The target is a regulatory protein from Alphaproteobacteria.

Target sequence: MRMLKAGAVALIAVLPFAAHAEPYLLMAEEHGCYWCEKWNEEIAPIYPKTVEGRTAPLRRYDLHSETPDVVFERRVQYTPTFILVEDGKELGRIEGYPGEDFFWGLLTVMFQRAGIPLEEAS

Starting antibody Fv, with each chain numbered sequentially: VH: EVQLVQSGAEVKKPGASVKVSCKASGYTLTDHYMHWVRQAPGQGLEWIGGISPRYGVAFYRRKFQGRVTMTADTSTSTVYMELSSLRSEDTAVYYCARSPKKKPLLDYWGQGTLVTVSS VL: DVQVTQSPSSLSASVGDRVTITCRSSESIDSKRAELGLSWYLHKPGKAPQLLIYEGSTRASGVPDRFSGSGSGTDFTLTISSLQPEDFATYYCQQFDDSIITFGQGTKVEIK

Predicted starting complex, target first:
């Protein structure tokens, strides 16, 4: 006569490991930022298609009008600034955009130092 | 006061290597990029490459790829450039020059290091 | 790699003259505001180069207002409105594109 016996089974399913937050790449940007525009032209269209972009998807915030829920190692003062974030904490950053090939090299080492493995591209 | 102080002049034979140092003071080394530029006698300025001291990542002009290595020692606030397989045309004054991360310009330069390659 | 050509390669001028130096890249730089990757330097023998102009037209700190930069796209100009004795030097433009720094060949400004 009780329709509620299925409720006990639901409690067992509650404890598969809480999904840990996926790391992401946070971009601080602002209006009139030339090097933000260069990054948006050169990197942004291809970033989600790369192993880096699949591992740490891009998120953006305006440096002056938004306050992301992230514990930064230090104040973010430059645009663009790219912050690798996991579980609400900064793991590393790239301040500025030094051009396409240099940026990819910096990004790879930042991931390595943070201990964030990159998936195989193929 | 920002200063970049380079190591002294060097005389080398063809086929040798040279390692030039650039000691930075007046700022935190990891807050800027460092570039290397040379000037051969009677010639203009020639960019060799640059390095991020924070990550130890360097990017070189294709002409120098395979012969140049740039490294940084953040504990001594020093950047190095090593050029191998030296030829007579590598005779030049070599400069280190600092670049802000957000602007692609060279705002402070070292005093220069003369490297002479002769038999 | 983008190549950058300055002209003239040298010039002779007197104190008080207006001097114009041009800088042209060999390839079209299709990024908006390509001038923002362009700088000008002064270089005297035995001294380190000195930044004069960056972002096409912005004077570096302490640079006199007789120096001005202009241009866009592939063509850029440095102007010295009234040449002074300390301005006899070699001038270089510098383009930044895709992580590459490229200097012009230089323009030597000599006393007439």
């Amino acid at each position: 006569m009780r329709m509620l016996k299925a409720g006990a089974v639901a409690l067992i399913a509650v404890l598969p490991f809480a999904a840990h937050a996926e790391p992401y790449l946070l971009m601080a940007e602002e209006h009139g930022c030339y090097w933000c525009e260069k990054w948006n032209e050169e990197i942004a269209p291809i970033y989600p298609k790369t192993v880096e972009g699949r591992t740490a998807p891009l998120r953006r915030y305006d440096l002056h009008s938004e306050t992301p829920d992230v514990v930064f190692e230090r104040r973010v003062q430059y645009t663009p600034t790219f912050i690798l974030v996991e579980d609400g904490k900064e793991l590393g950053r790239i301040e500025g955009y030094p051009g396409e090939d240099f940026f990819w090299g910096l990004l790879t080492v930042m991931f390595q130092r943070a201990g964030i493995p990159l998936e195989e591209a193929s | 006061e920002v200063q970049l102080v380079q190591s002294g002049a060097e005389v080398k034979k063809p086929g040798a290597s040279v390692k030039v140092s650039c000691k930075a003071s007046g700022y935190t080394l990891t807050d800027h990029y460092m570039h290397w530029v040379r000037q051969a006698p009677g010639q203009g300025l020639e960019w060799i490459g640059g390095i991020s001291p924070r990550y130890g990542v360097a990017f070189y002009r294709r002409k120098f790829q395979g012969r140049v290595t740039m490294t940084a020692d953040t504990s001594t606030s020093t950047v190095y450039m090593e050029l191998s397989s030296l030829r007579s045309e590598d005779t030049a004054v070599y400069y280190c020059a600092r670049s802000p991360k957000k602007k692609p310009l060279l705002d402070y330069w070292g005093q220069g290091t003369l490297v002479t390659v002769s038999s | 790699d983008v190549q950058v050509t300055q002209s003239p390669s040298s010039l002779s001028a007197s104190v008080g003259d207006r001097v114009t130096i041009t800088c042209r890249s060999s390839e079209s730089i299709d990024s908006k505001r390509a001038e923002l990757g362009l700088s000008w330097y002064l270089h005297k023998p035995g001294k380190a180069p000195q930044l004069l102009i960056y972002e096409g037209s912005t004077r570096a700190s302490g640079v006199p207002d007789r120096f001005s930069g202009s241009g866009s796209g592939t063509d850029f100009t440095l102007t010295i409105s009234s040449l002074q004795p300390e301005d006899f030097a070699t001038y270089y433009c510098q383009q930044f594109d895709d992580s590459i720094i490229t200097f012009g060949q230089g323009t030597k400004v000599e006393i007439k």

None of these antibodies has been made or assayed, so every structure and binding effect described is a prediction.

Round 1 makes heavy-chain F59L in CDR-H2, where the phenylalanine rests against target D101 and F102. The modelled interface deteriorates sharply, and the starting design remains the template, the best design so far on which each mutation is made. The variant cannot be placed reliably on the target, which suggests that leucine is a poor substitute for a flat aromatic face here.

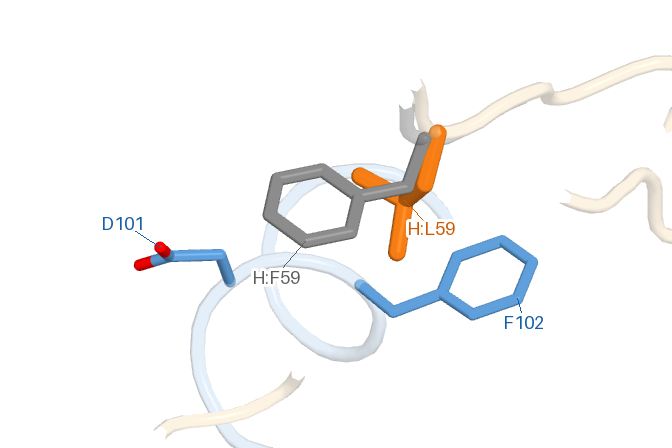
Heavy-chain F59L is laid onto the earlier pose, with the old side chain gray, the new one orange, and target D101 and F102 blue. In every panel, a dashed line is a polar contact in that particular model; the text goes by what most predictions agree on, which may be fewer bonds.

In round 2, light-chain S99Y replaces a CDR-L3 serine that hydrogen-bonds to the target backbone at P98, G99 and F102. The modelled interface again deteriorates badly, and serine stays. No dependable binding mode emerges, probably because a position so close to the target's main chain has no room for a ring.

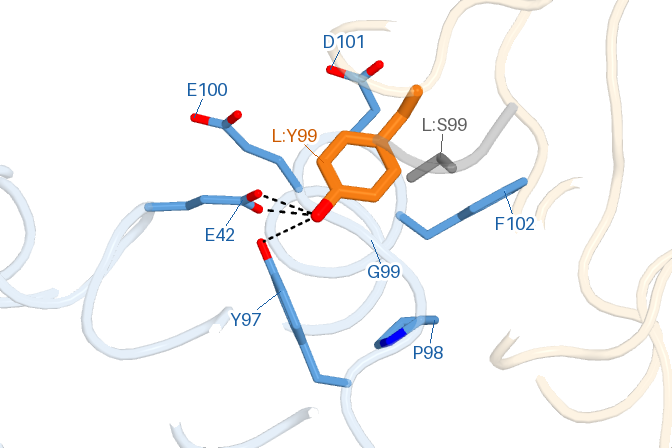
Light-chain S99Y is shown with target E42 and the stretch from Y97 to F102.

Light-chain R33, in CDR-L1, lies against target Y34, and round 3 tries R33L. A large deterioration of the modelled interface follows, so the mutation is dropped. The variant's placement is uncertain, but leucine may lack the reach and polar tip that let arginine fit beside the tyrosine.

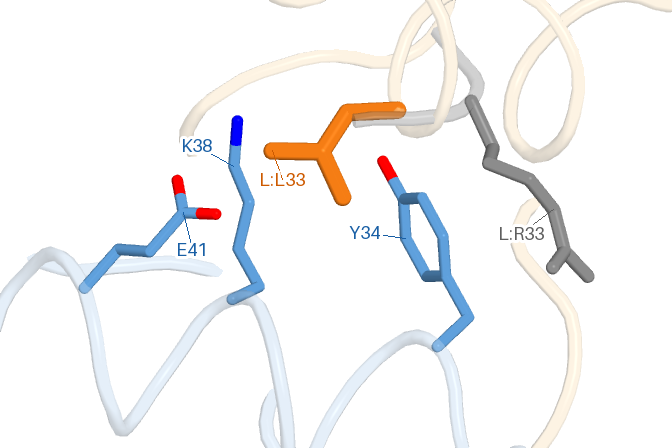
Light-chain R33L is shown near target Y34, K38 and E41.

Round 4 reverses a charge in CDR-H2 with heavy-chain R54E. The arginine sits near target R74, which is also positive, and its backbone hydrogen-bonds to target R113. The modelled interface improves greatly, and this variant becomes the template. Glutamate keeps the backbone bond, although heavy-chain Y55 stops leaning on target R93. No new salt bridge appears, so relief of charge repulsion is the likeliest explanation.

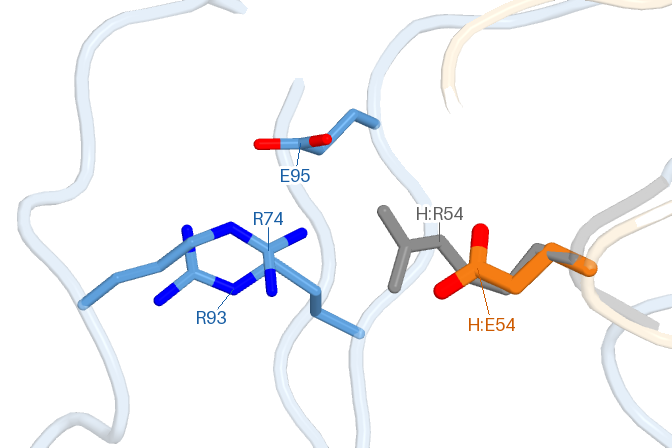
Heavy-chain R54E is shown with target R74, R93 and E95.

Round 5 introduces light-chain D98G in CDR-L3. The aspartate hydrogen-bonds to the backbone of target E100 while lying near the target's acidic E42, E100 and D101. The modelled interface deteriorates, and the template is kept. Glycine only grazes target W35, G99 and E100, and light-chain S99 loses its bonds to the backbone of target P98 and G99. Losing the side chain and loosening the loop may cost more than removing the repulsion saves.

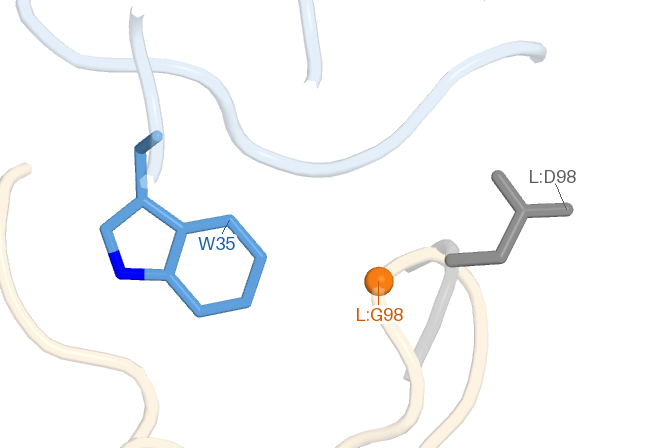
Light-chain D98G is shown by target W35, with the old binder laid onto the new pose.

Light-chain I101Y, in round 6, changes a CDR-L3 residue that has no persistent contact with the target. The modelled interface improves, and the mutation joins the template. Tyrosine makes no lasting contact either, but in CDR-L1, light-chain D30 gains a salt bridge to target K38 and light-chain K32 meets target Y34. Meanwhile heavy-chain P104 leaves target W35, and light-chain S99 loses its bond to target G99. The effect may be indirect, through loop positioning, but the contacts do not settle it.

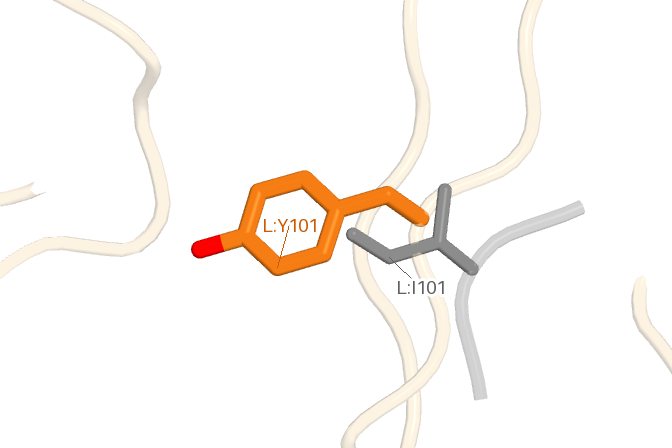
Light-chain I101Y is shown with no target residue close enough to draw.

Round 7 moves to CDR-H3 with heavy-chain K101R, at a lysine that touches target E95 and lies near target R74. The modelled interface is essentially unchanged, so lysine stays. Arginine forms a salt bridge with target E95 but remains near the like charge. Heavy-chain P104 regains target W35 while CDR-L1 loses contacts with target Y34, and these shifts may cancel.

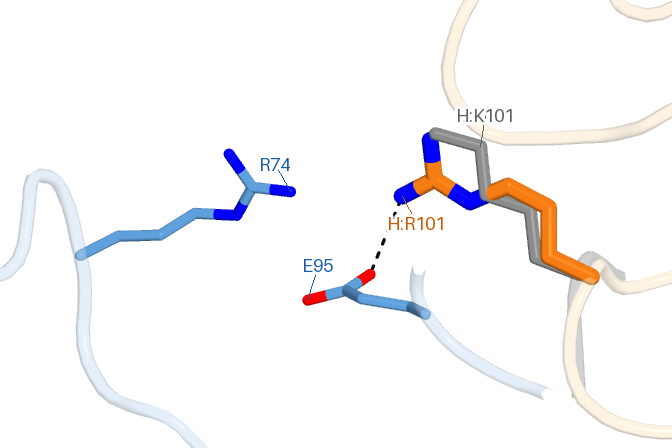
Heavy-chain K101R is shown with target R74 and E95.

Heavy-chain S52, in CDR-H2, only brushes target F102 and L106, and round 8 tries S52A. The modelled interface holds level, and the template stands. Alanine settles against target F102 and heavy-chain P104 against target W35, but CDR-L1 gives up contacts with target Y34 and E42. Either small residue seems to fit.

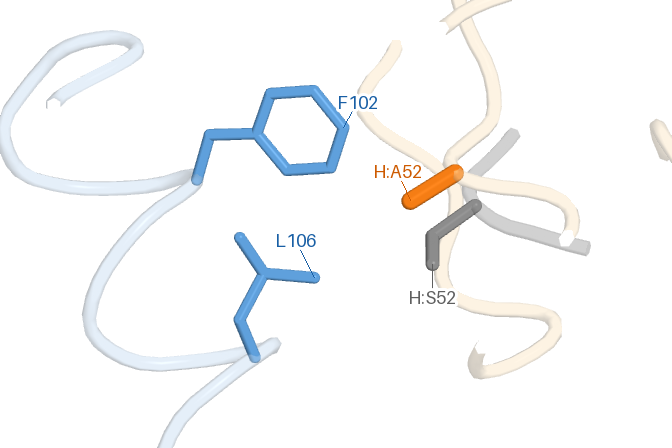
Heavy-chain S52A is shown beside target F102 and L106.

Round 9 makes light-chain F96H in CDR-L3, where the ring contacts target W35 and P98. This makes little difference to the modelled interface and is not carried forward. Histidine still lies against target W35 and hydrogen-bonds to the backbone of target P98, apparently trading nonpolar contact for a polar one. The surrounding contacts shift as in round 7.

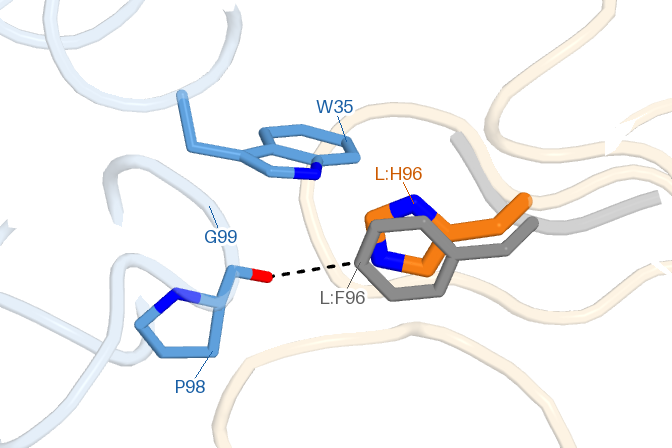
Light-chain F96H is shown with target W35, P98 and G99.

In round 10, heavy-chain G56P replaces a CDR-H2 glycine in faint contact with target R113. The modelled interface deteriorates steeply, and glycine is retained. Proline just reaches target V109, too small a change in contacts to explain the result. Its ring may forbid a backbone shape needed between heavy-chain Y55 and V57, which both lie on a target helix.

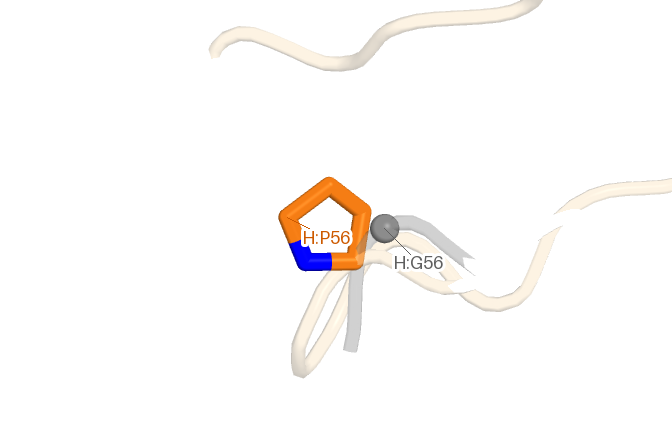
Heavy-chain G56P is shown with no target residue within drawing distance.

Round 11 tries heavy-chain F59Y, adding a hydroxyl to the ring that contacts target D101 and F102. The modelled interface neither improves nor deteriorates appreciably, and phenylalanine stays. Tyrosine preserves both contacts and adds a hydrogen bond to target D101. Taken with the leucine result, this points to the aromatic ring as the feature that matters.

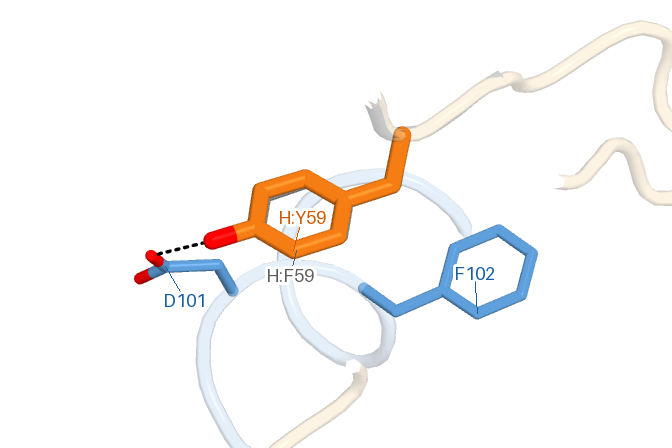
Heavy-chain F59Y is shown with target D101 and F102.

Heavy-chain K101L, in round 12, removes the positive charge beside target E95 and R74. The modelled interface comes out much the same, leaving the template as it is. Leucine still touches target E95 and avoids the repulsion. Heavy-chain Y33 and P104 gain contacts with target L106 and W35, respectively, while CDR-L1 loses some with target Y34. Since lysine, arginine and leucine fare alike, charge seems dispensable here.

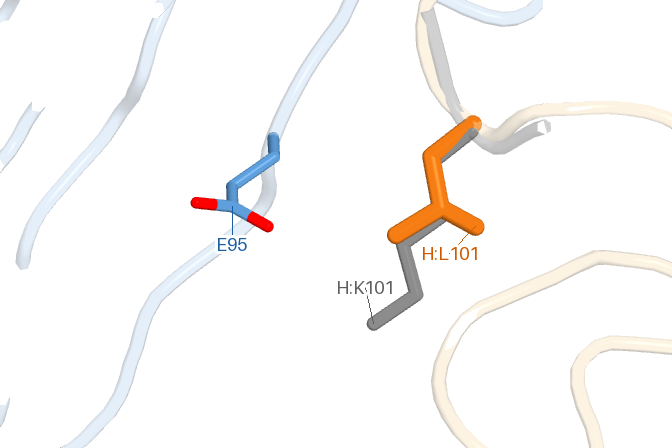
Heavy-chain K101L is shown next to target E95.

Round 13 makes heavy-chain K102F, at a CDR-H3 lysine that lies along target Y78. The modelled interface improves, giving a new template. Phenylalanine contacts the same tyrosine, and heavy-chain P104 returns to target W35 as CDR-L1 loses some contacts with target Y34. Those surrounding shifts also accompany neutral mutations, so the gain more plausibly comes from giving target Y78 a nonpolar partner.

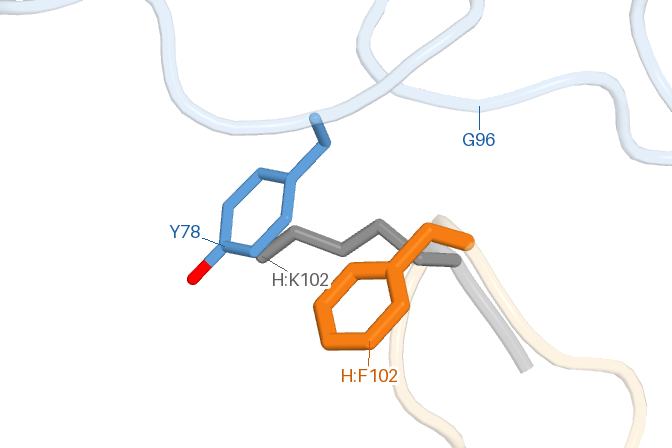
Heavy-chain K102F is shown with target Y78 and G96.

In round 14, heavy-chain F102M exchanges that ring beside target Y78 for a flexible side chain. No clear change in the modelled interface results, and the template keeps phenylalanine. Methionine spreads across target Y78, T79, E95 and G96, which suggests that hydrophobic bulk is enough, whether or not it is aromatic.

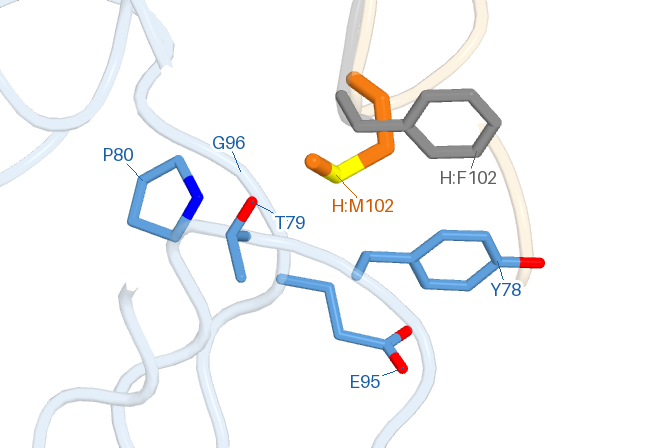
Heavy-chain F102M is shown among target Y78, T79, P80, E95 and G96.

Round 15 tries light-chain S99T, where serine now bonds to the backbone of target P98. The modelled interface stays about level, and the mutation is left out. Threonine keeps that bond and adds one between the two main chains, while heavy-chain F102 reaches target T79 and E95. The site appears to accept a small hydroxyl residue, even a branched one.

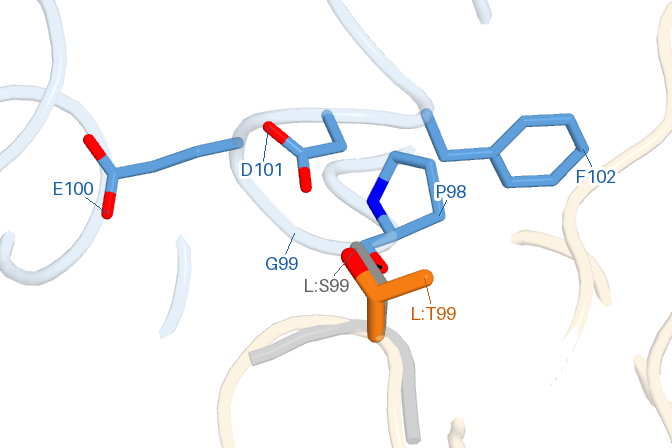
Light-chain S99T is shown with target residues P98 through F102.

Light-chain D98T, in round 16, replaces the aspartate that bonds to the backbone of target E100, near the negative charges of target E42 and E100. The modelled interface is comparable, so aspartate remains. Threonine nestles against target W35, K38, E42 and Y97, hydrogen-bonds to target E42, and makes a main-chain bond with target E100. Heavy-chain Y33 gains a bond to the backbone of target E95, but light-chain S99 loses its bond to target P98. Set beside glycine, this implies that a side chain able to hydrogen-bond matters more than the charge.

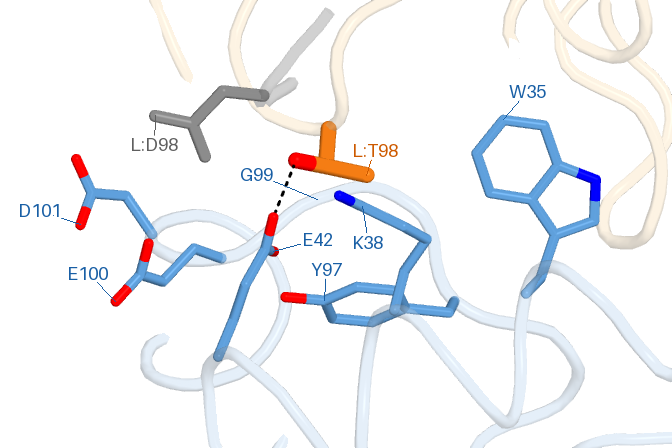
Light-chain D98T is shown with target residues including W35, K38, E42, Y97 and E100.

Round 17 makes light-chain L36F in CDR-L1, where leucine touches target Y34. The modelled interface scarcely changes, and the template is retained. Phenylalanine meets the same tyrosine, and its extra bulk seems to find nothing further to engage.

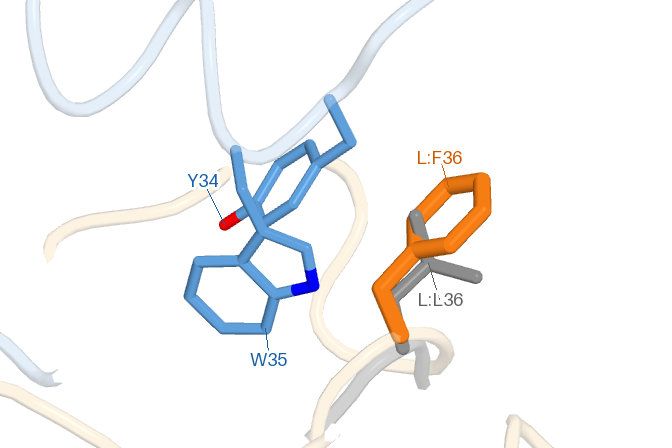
Light-chain L36F is shown beside target Y34 and W35.

The best design of the series carries heavy-chain R54E/K102F and light-chain I101Y. Its modelled interface is greatly improved over the start and is predicted with confidence.

Its sequence is: VH: EVQLVQSGAEVKKPGASVKVSCKASGYTLTDHYMHWVRQAPGQGLEWIGGISPEYGVAFYRRKFQGRVTMTADTSTSTVYMELSSLRSEDTAVYYCARSPKFKPLLDYWGQGTLVTVSS VL: DVQVTQSPSSLSASVGDRVTITCRSSESIDSKRAELGLSWYLHKPGKAPQLLIYEGSTRASGVPDRFSGSGSGTDFTLTISSLQPEDFATYYCQQFDDSIYTFGQGTKVEIK

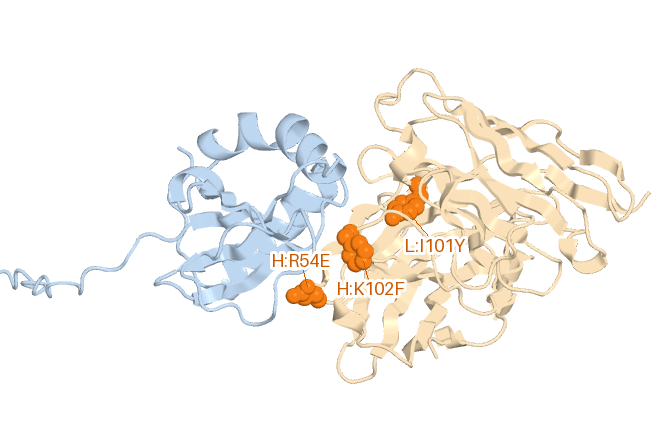
The whole final complex is shown with the target pale blue, the binder pale orange, and heavy-chain R54E/K102F and light-chain I101Y as orange spheres.

The predictions favor a binder that covers the target's hydrophobic surface at P98, F102, L106, V109 and M110, as heavy-chain Y33, Y55, V57 and F59 do. Within that part of the heavy chain, they favor an aromatic ring at 59, a small residue at 52, glycine over proline at 56, and glutamate over arginine at 54, near target R74. Heavy-chain 102 does best with a sizeable nonpolar side chain against target Y78, whereas heavy-chain 101 accepts lysine, arginine or leucine.

In the light chain, the predictions favor arginine at 33 and a hydrophobic residue at 36 against target Y34, and either ring tried at 96 serves against target W35. Light-chain 98 and 99 call for compact polar residues that hydrogen-bond along the target backbone from P98 to E100, and tyrosine is preferred to isoleucine at light-chain 101, away from direct contact. The changes to avoid are leucine at heavy-chain 59 or light-chain 33, proline at heavy-chain 56, glycine at light-chain 98 and a bulky ring at light-chain 99. Extra contacts alone often leave predicted binding where it was.